The binder covers a stretch of peptide deformylase from Jeotgalibacillus where acidic helices and loops border a pocket lined partly with hydrophobic side chains. The starting design is a helical minibinder of 79 residues with a tail at its C-terminus.

Target sequence: MNKFEIVKHPDEKLEQPCTKVTVFDQKLHNTLDQLFDLMMEHDGIGIAAPQAGITERIAIVYLDDETGIIEMMNPEIRLISGEETDVEGCLSFPGIFGEVPRTDLIELTAQDRNGKTFVMQADGYLSRAIQHEADHLDGVLFTSKVTRFIKEEELEALEEETT

Starting binder: MSEAARLEEEARRGGMPPEDLEELRRLLAAVENRAALSAEERRAVWERFRALRRKNRRILPATVFRLFHENFTPRPLAF

Co-folded model of the target and the binder:
């Protein structure tokens, strides 16, 4: 049973810096499972704990099957190289989309659900997802980084397209 | 073996119920027939896929989600 709901802008919890996870126990594991289910319920590829009203440094990304589900406690990101601009949306901002520049190649350092530190490199859309979720944990919303918002009529025109 | 048949077999091995496997088969056929579908029909396929995915959360791989998203909705992926 999932007891969380998505926190929507302009709720102040979305802008609070999160506290570090220091206890890696069954409560944390249950929280991670519930966050994953909440993300899936809303068709997301990532979720950060403040989006469920939990102000702890916890995030999940699930973009592809090769890397699988990435559970990130206390993530730290080192920006390595490159820049890409692409469109982002957010579960906490329904109907709002915008173009956001992100670093292409990054190094992620985080802890898994058992407190074991892991390091990985990510690029492309995976890097974007990780940066988006990590920003939530610092109280930073993608709307502050948007260079161009996508108008609703632009999306409606694409939906009417035929091939 | 077709990609559609492979995806269906993976879902079966993952424990998807027979009625949901039949729905998955119909949805995968819609991917192949996308060009013949209206915008309204494409939206309906997307909603049917979302419902199937919610019922079978950890069975369908991310690749399948991306396939349907790519073919049936212009809306960006959500974080």
């Amino acid at each position: 049973m999932n007891k969380f709901e998505i926190v929507k802008h302009p709720d102040e919890k979305l802008e609070q810096p999160c506290t570090k996870v220091t206890v890696f126990d069954q409560k944390l594991h249950n929280t991670l499972d519930q966050l994953f289910d909440l993300m899936m319920e809303h068709d997301g590829i990532g979720i950060a704990a403040p989006q469920a009203g939990i102000t702890e440094r916890i995030a999940i990304v699930y973009l592809d099957d090769e890397t699988g589900i990435i559970e990130m406690m206390n993530p730290e990101i080192r920006l390595i190289s490159g820049e890409e601009t692409d469109v982002e949306g957010c579960l906490s901002f329904p109907g709002i989309f915008g173009e956001v520049p992100r670093t292409d190649l990054i190094e992620l350092t985080a802890q898994d659900r058992n407190g074991k530190t892991f390091v990985m490199q990510a690029d492309g859309y995976l890097s974007r997802a990780i940066q988006h979720e990590a920003d939530h944990l610092d109280g930073v919303l993608f709307t502050s980084k948007v260079t161009r918002f996508i108008k609703e009529e632009e999306l409606e025109a694409l939906e009417e397209e035929t091939t | 073996m077709s990609e559609a048949a492979r995806l269906e077999e993976e879902a079966r091995r993952g424990g998807m119920p027979p009625e949901d496997l039949e729905e998955l088969r119909r949805l995968l056929a819609a991917v192949e027939n996308r060009a013949a579908l209206s915008a309204e029909e494409r939206r309906a396929v997307w909603e049917r896929f979302r419902a199937l995915r919610r019922k079978n959360r950890r069975i369908l791989p991310a690749t399948v989600f991306r396939l349907f998203h790519e073919n049936f909705t212009p809306r960006p992926l959500a974080f």

Every structure and binding effect here is computed, and none is measured. Each mutant is compared with the current lead, which at first is the starting design.

Does F65K weaken or strengthen binding? It is predicted to weaken it sharply. The binder's F65, in helix 4, rests against target D43. Lysine might seem a natural partner for that acid, yet the mutant has no reliable docked position, suggesting that the ring's hydrophobic bulk matters more than an added charge.

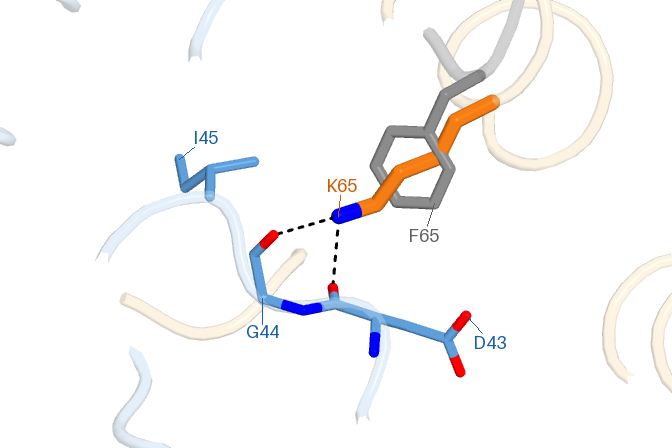
F65K beside target D43, G44 and I45, with the old side chain in gray, the new in orange and the target in blue. In every panel, a dashed line is a polar contact in that particular model; the text goes by what most predictions agree on, which may be fewer bonds.

Is R54D + A62F a better binder than the current lead? No, it is predicted to be poorer. In helix 3, binder R54 forms a salt bridge with target D43 and a hydrogen bond to the backbone of E41. Aspartate loses both and brings negative charge to an acidic patch. In helix 4, phenylalanine at 62 adds contact with target I45 and L63, which apparently fails to compensate.

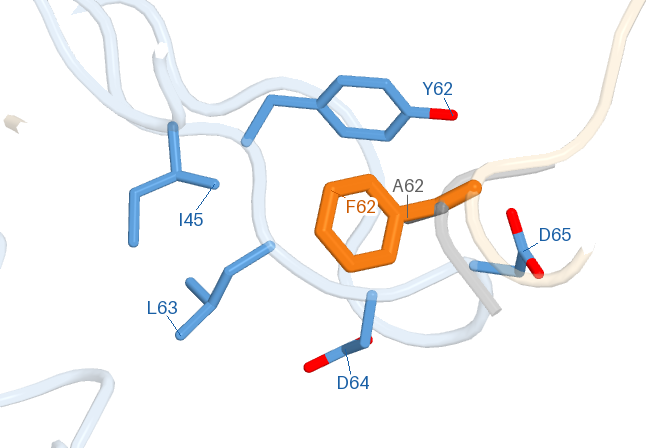
A62F among target I45, Y62, L63, D64 and D65.

Would A39N + P74Y compromise the binder's hold? Probably not, as the predicted hold stays about the same. Asparagine at 39, in helix 3, leans on target E159, which alanine only grazes. In the tail, tyrosine at 74 gives up proline's contact with target L158 but hydrogen-bonds to T162. The trade looks even, and neither swap is kept.

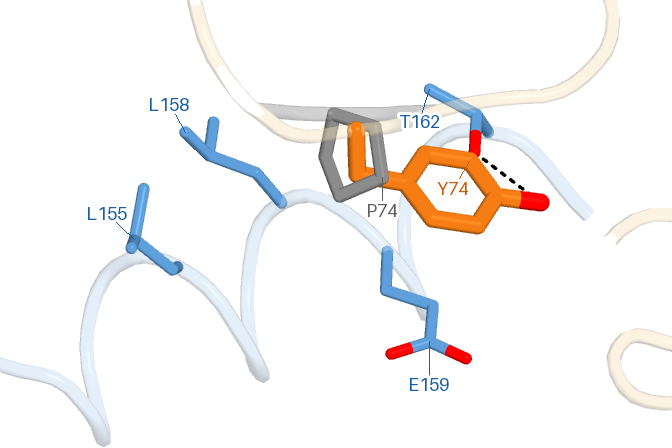
P74Y near target L155, L158, E159 and T162.

Would A62T + L77A hurt the binder's grip? Yes, severely, in the prediction. Binder A62 nestles against target Y62 and D64, while L77 in the tail covers target I45 and Y125. The mutant cannot be placed with confidence. Threonine's branch may strain helix 4, or alanine may leave a hydrophobic gap.

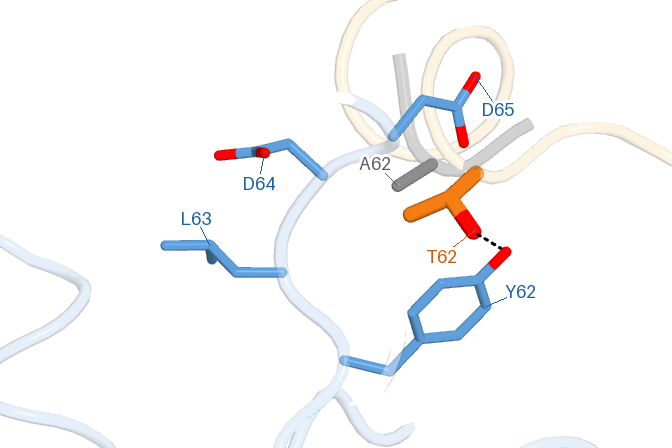
A62T next to target Y62, L63, D64 and D65.

Is R34I + R58F tolerated without loss of affinity? No, predicted affinity falls steeply. Binder R34, in helix 2, only brushes target T163, but R58, in the loop after helix 3, lies against target F36 and pairs with D37. Phenylalanine cannot supply that charge, a plausible reason why no dependable complex emerges, though the other swap may contribute.

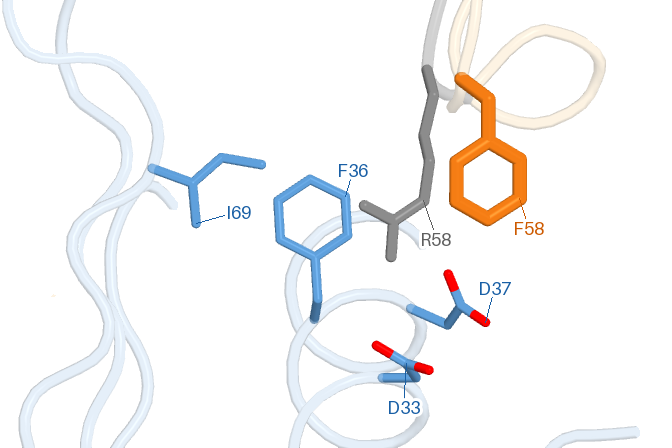
R58F, overlaid on the earlier design's pose, with target D33, F36, D37 and I69.

Does R54E + L77N at least match the current lead? No, it is predicted to fall far short, with its placement uncertain. Glutamate puts a like charge where binder R54 meets target D43, and asparagine puts a polar group where binder L77 meets target I45 and Y125. Either mismatch could be responsible.

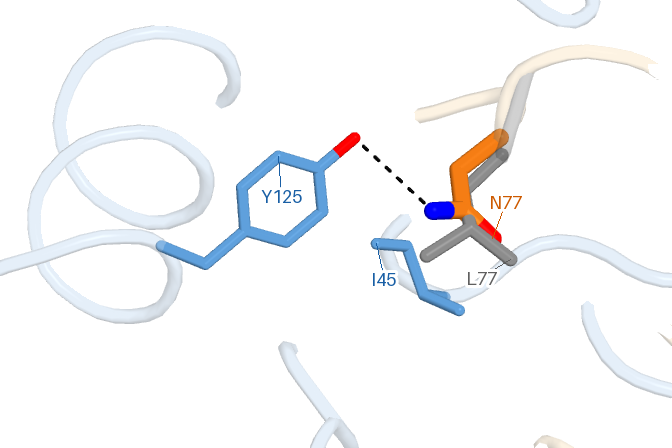
L77N facing target I45 and Y125.

Does R58L + F65I strengthen or weaken binding? Modelled binding is much weaker, and no convincing pose remains. Leucine cannot reproduce binder R58's salt bridge to target D37. Isoleucine keeps binder position 65 hydrophobic but replaces the flat ring beside target D43 with a branched shape. Hydrophobicity alone seems insufficient for this pair of positions.

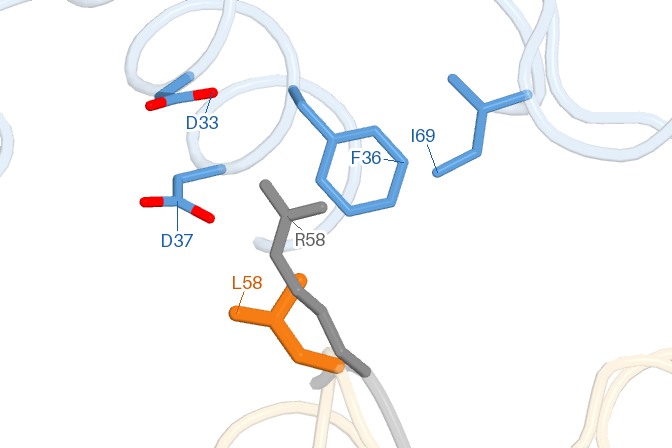
R58L, superimposed on the earlier design's pose, near target D33, F36, D37 and I69.

Is R50K + T63S the better binder? Yes, by prediction, and it becomes the current lead. Lysine at 50, in helix 3, still touches target D43 but drops arginine's salt bridge, and binder R53 and F65 also lose contacts with that acid. Serine at 63, in helix 4, preserves threonine's hydrogen bonds to target D65.

Meanwhile, binder R42 gains a hydrogen bond to the backbone of target E159, and binder A62 and R75 reach target L63 and L155, respectively. A small resettling of the interface may explain the gain, which cannot be assigned to either swap alone.

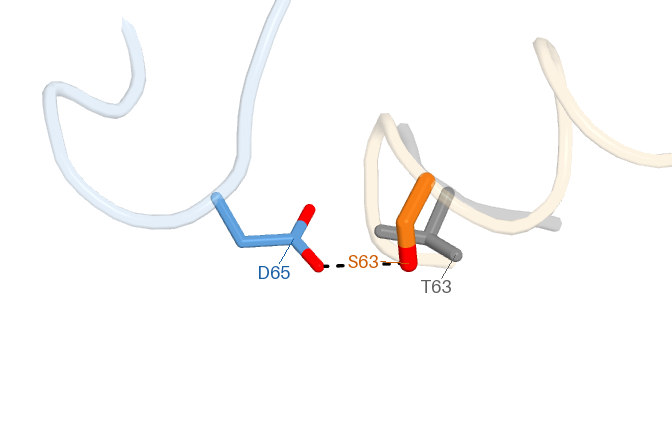
T63S beside target D65.

Would L7F + R57P loosen the hold? No, the hold is expected to tighten, and both swaps carry forward. Binder position 7, in helix 1, makes no lasting target contact with either side chain. Proline at 57 gives up arginine's salt bridge to target D37 but stays against M40, while binder R58 gains a hydrogen bond to the backbone of target D33. Proline may stiffen this loop in a useful shape.

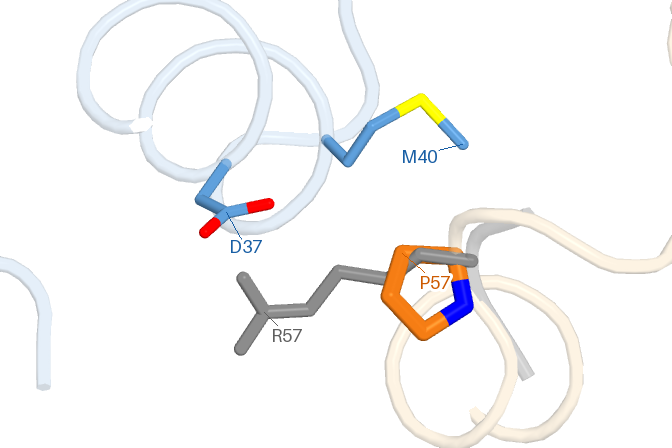
R57P with target D37 and M40.

Would K50R + L60M hurt the grip? Yes, the computed grip is far weaker. Arginine at 50 restores the salt bridge to target D43, but methionine at loop position 60 loses leucine's backbone hydrogen bond to target Y62. Binder A39 and R42 also let go of the target's C-terminal stretch, E159 to E161. The recovered salt bridge seems too little to offset these losses.

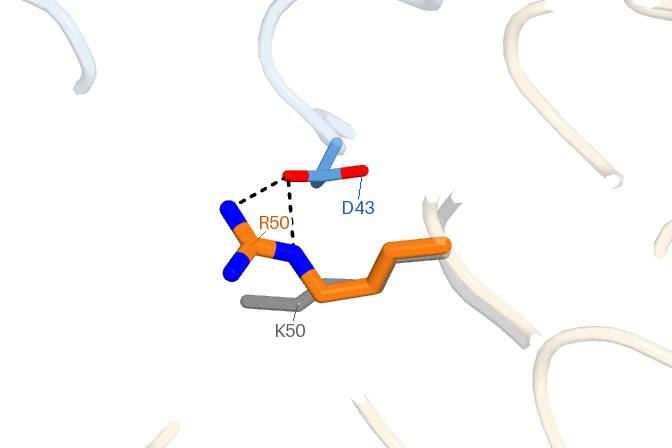
K50R next to target D43.

Is F49L tolerated without loss of affinity? Yes, predicted affinity even improves, making this mutant the current lead. Neither side chain at this helix 3 position steadily touches the target. Binder P76 gains contact with target E88, while binder R58, L60 and A62 lose hydrogen bonds. The contacts do not explain the gain, which might come from packing within the binder.

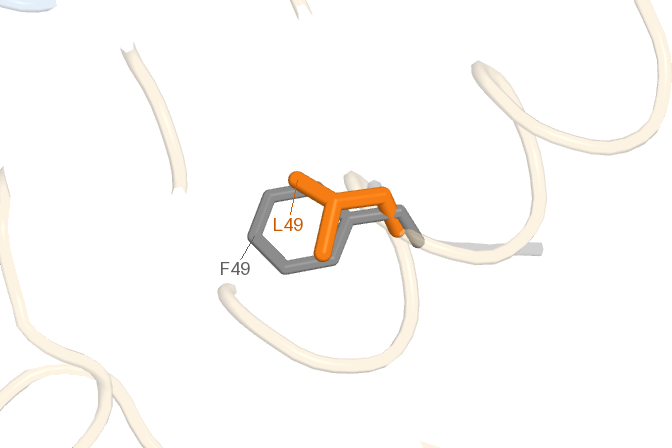
F49L, with no target residue close enough to be drawn.

Does F79Y bind at least as well as the current lead? Yes, the two are predicted to be about level, and the lead stays as it is. The binder's last residue fills the pocket formed by target I45, E88, Y125, R128, A129 and H132. Tyrosine keeps this arrangement apart from the Y125 contact, along with backbone hydrogen bonds to target Q51, G89 and L91. Its hydroxyl appears to fit without adding anything.

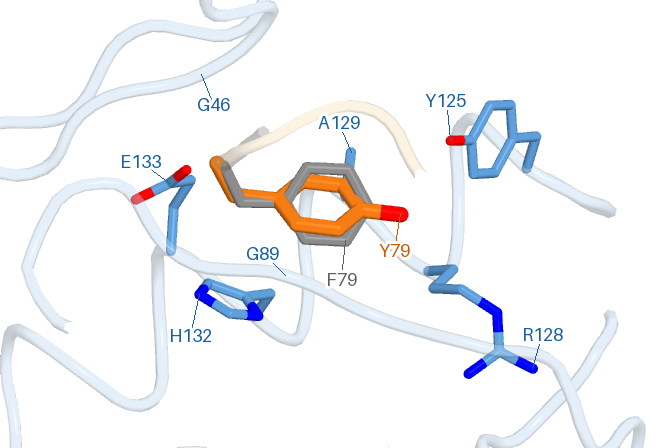
F79Y among target G46, G89, Y125, R128, A129, H132 and E133.

Does K50R + R75L weaken or strengthen binding? The prediction is a large weakening. Arginine at 50 again pairs with target D43. In the tail, leucine at 75 touches target F97 and L155 but forfeits arginine's salt bridges to E152 and E159, and binder R42 loses its hydrogen bond to target E161. Lost charge pairing is a likely cause, although K50R may share the blame.

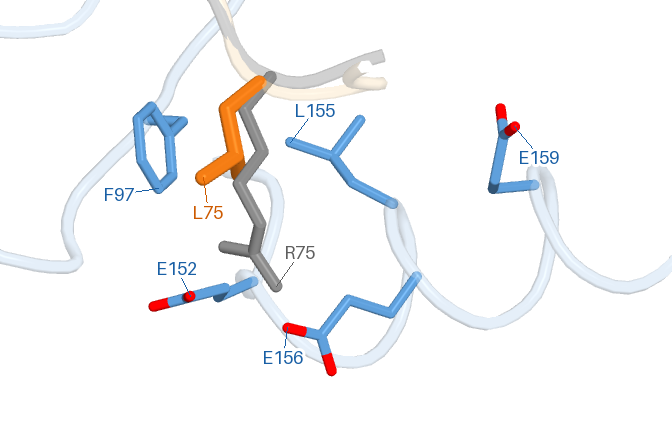
R75L near target F97, E152, L155, E156 and E159.

Is P76I + F79M a better binder than the current lead? No, it is predicted to be much poorer and has no trustworthy binding position. Binder P76 sits against target V87, E88 and F97, and F79 occupies the pocket. Replacing both rings with more flexible side chains may deprive the tail of the shape it needs.

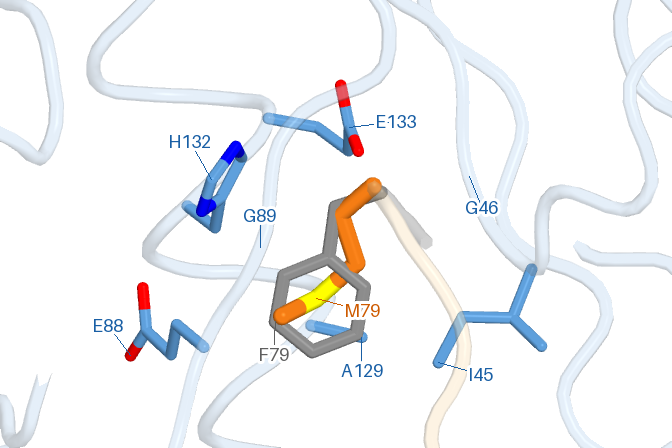
F79M with target I45, G46, E88, G89, A129, H132 and E133.

Would S63V + R66I compromise the hold? Yes, the modelled hold suffers badly. In helix 4, binder S63 hydrogen-bonds to target D65, and R66 to the backbone of target L63. Valine and isoleucine lack side-chain donors, and both positions come away from the target. A new salt bridge from binder R43 to target E159 apparently cannot make up for this.

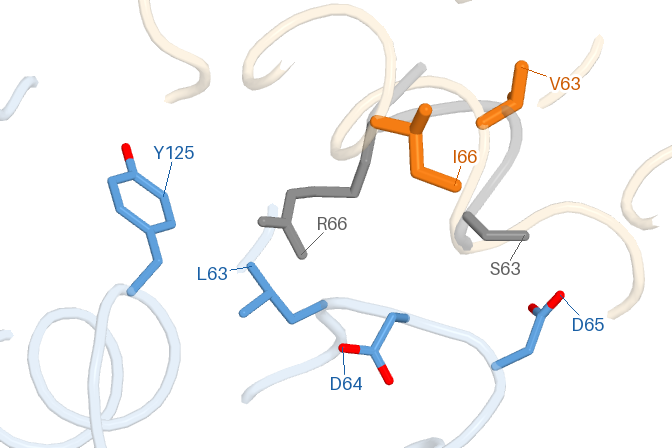
S63V + R66I near target L63, D64, D65 and Y125.

Would R53Q hurt the binder's grip? Yes, the predicted loss is large, and the docking becomes uncertain. From helix 3, binder R53 lies along target M40 and hydrogen-bonds to the backbone of G44. Glutamine can donate hydrogen bonds too, but is shorter and neutral, so reach, charge or both probably matter.

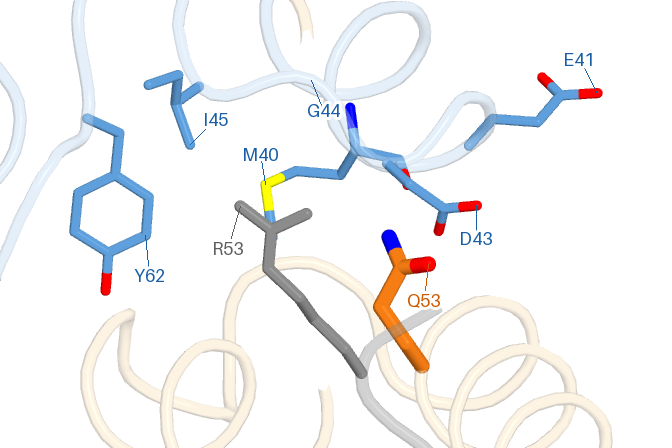
R53Q among target M40, E41, D43, G44, I45 and Y62.

Is R58Y + F79M tolerated without loss of affinity? No, computed affinity drops heavily and the binder shifts. Tyrosine at 58 loses arginine's contacts with target F36 and D37. Methionine at 79 still enters the pocket but loses target R128 and the hydrogen bonds to Q51 and L91. Binder K50 and R53 disengage, W46 moves onto target M40, and binder E47 ends up unfavorably close to target D43.

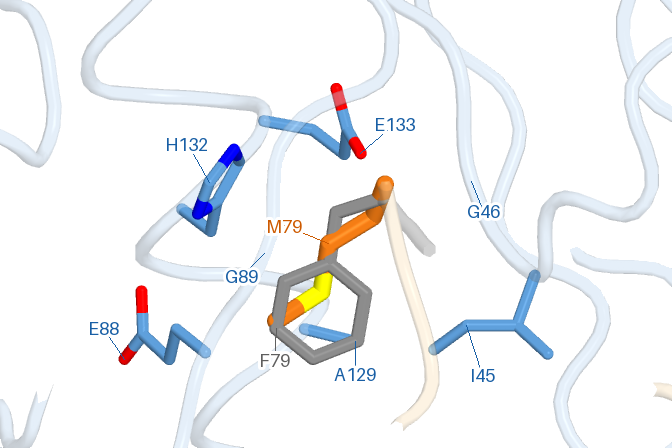
F79M beside target I45, G46, E88, G89, A129, H132 and E133.

The best design overall carries L7F + F49L + R50K + R57P + T63S. It is predicted to bind far better than the start, with a confidently modelled interface.

Final binder: MSEAARFEEEARRGGMPPEDLEELRRLLAAVENRAALSAEERRAVWERLKALRRKNPRILPASVFRLFHENFTPRPLAF

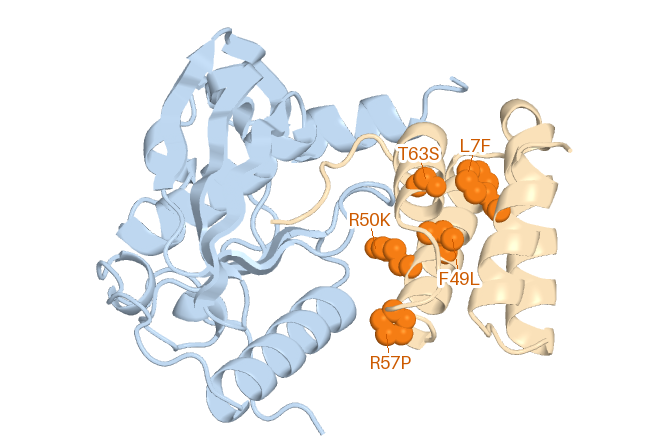
The final complex, with the target in pale blue, the binder in pale orange and the side chains that differ from the start as orange spheres.

The predictions favor a binder that fills the target's pocket with an aromatic residue, phenylalanine or tyrosine at 79. Leading up to it, binder P76 and L77 offer hydrophobic contact, and the backbones of A78 and F79 hydrogen-bond to the target's loops.

Around the pocket, they favor arginine at binder positions 53, 54, 58 and 75, facing target M40 and G44, D43, D37, and E152 and E159, respectively. Binder R42 holds the backbone of the target's C-terminal stretch. Helix 4 does well with a small hydroxyl side chain at 63 for target D65, phenylalanine at 65 beside target I45, and arginine at 66 for the backbone of target L63. The best design also has lysine at 50, proline at 57 and leucine away from the interface at 49, so extra salt bridges are not automatically an advantage.

The predictions argue against acids near target D43, lysine at binder position 65, glutamine at 53, small or polar residues at 77, methionine at 79, and hydrophobic replacements at 58, 63, 66 or 75. Only the warnings about F65K and R53Q rest on single swaps, and the others are inferred from pairs.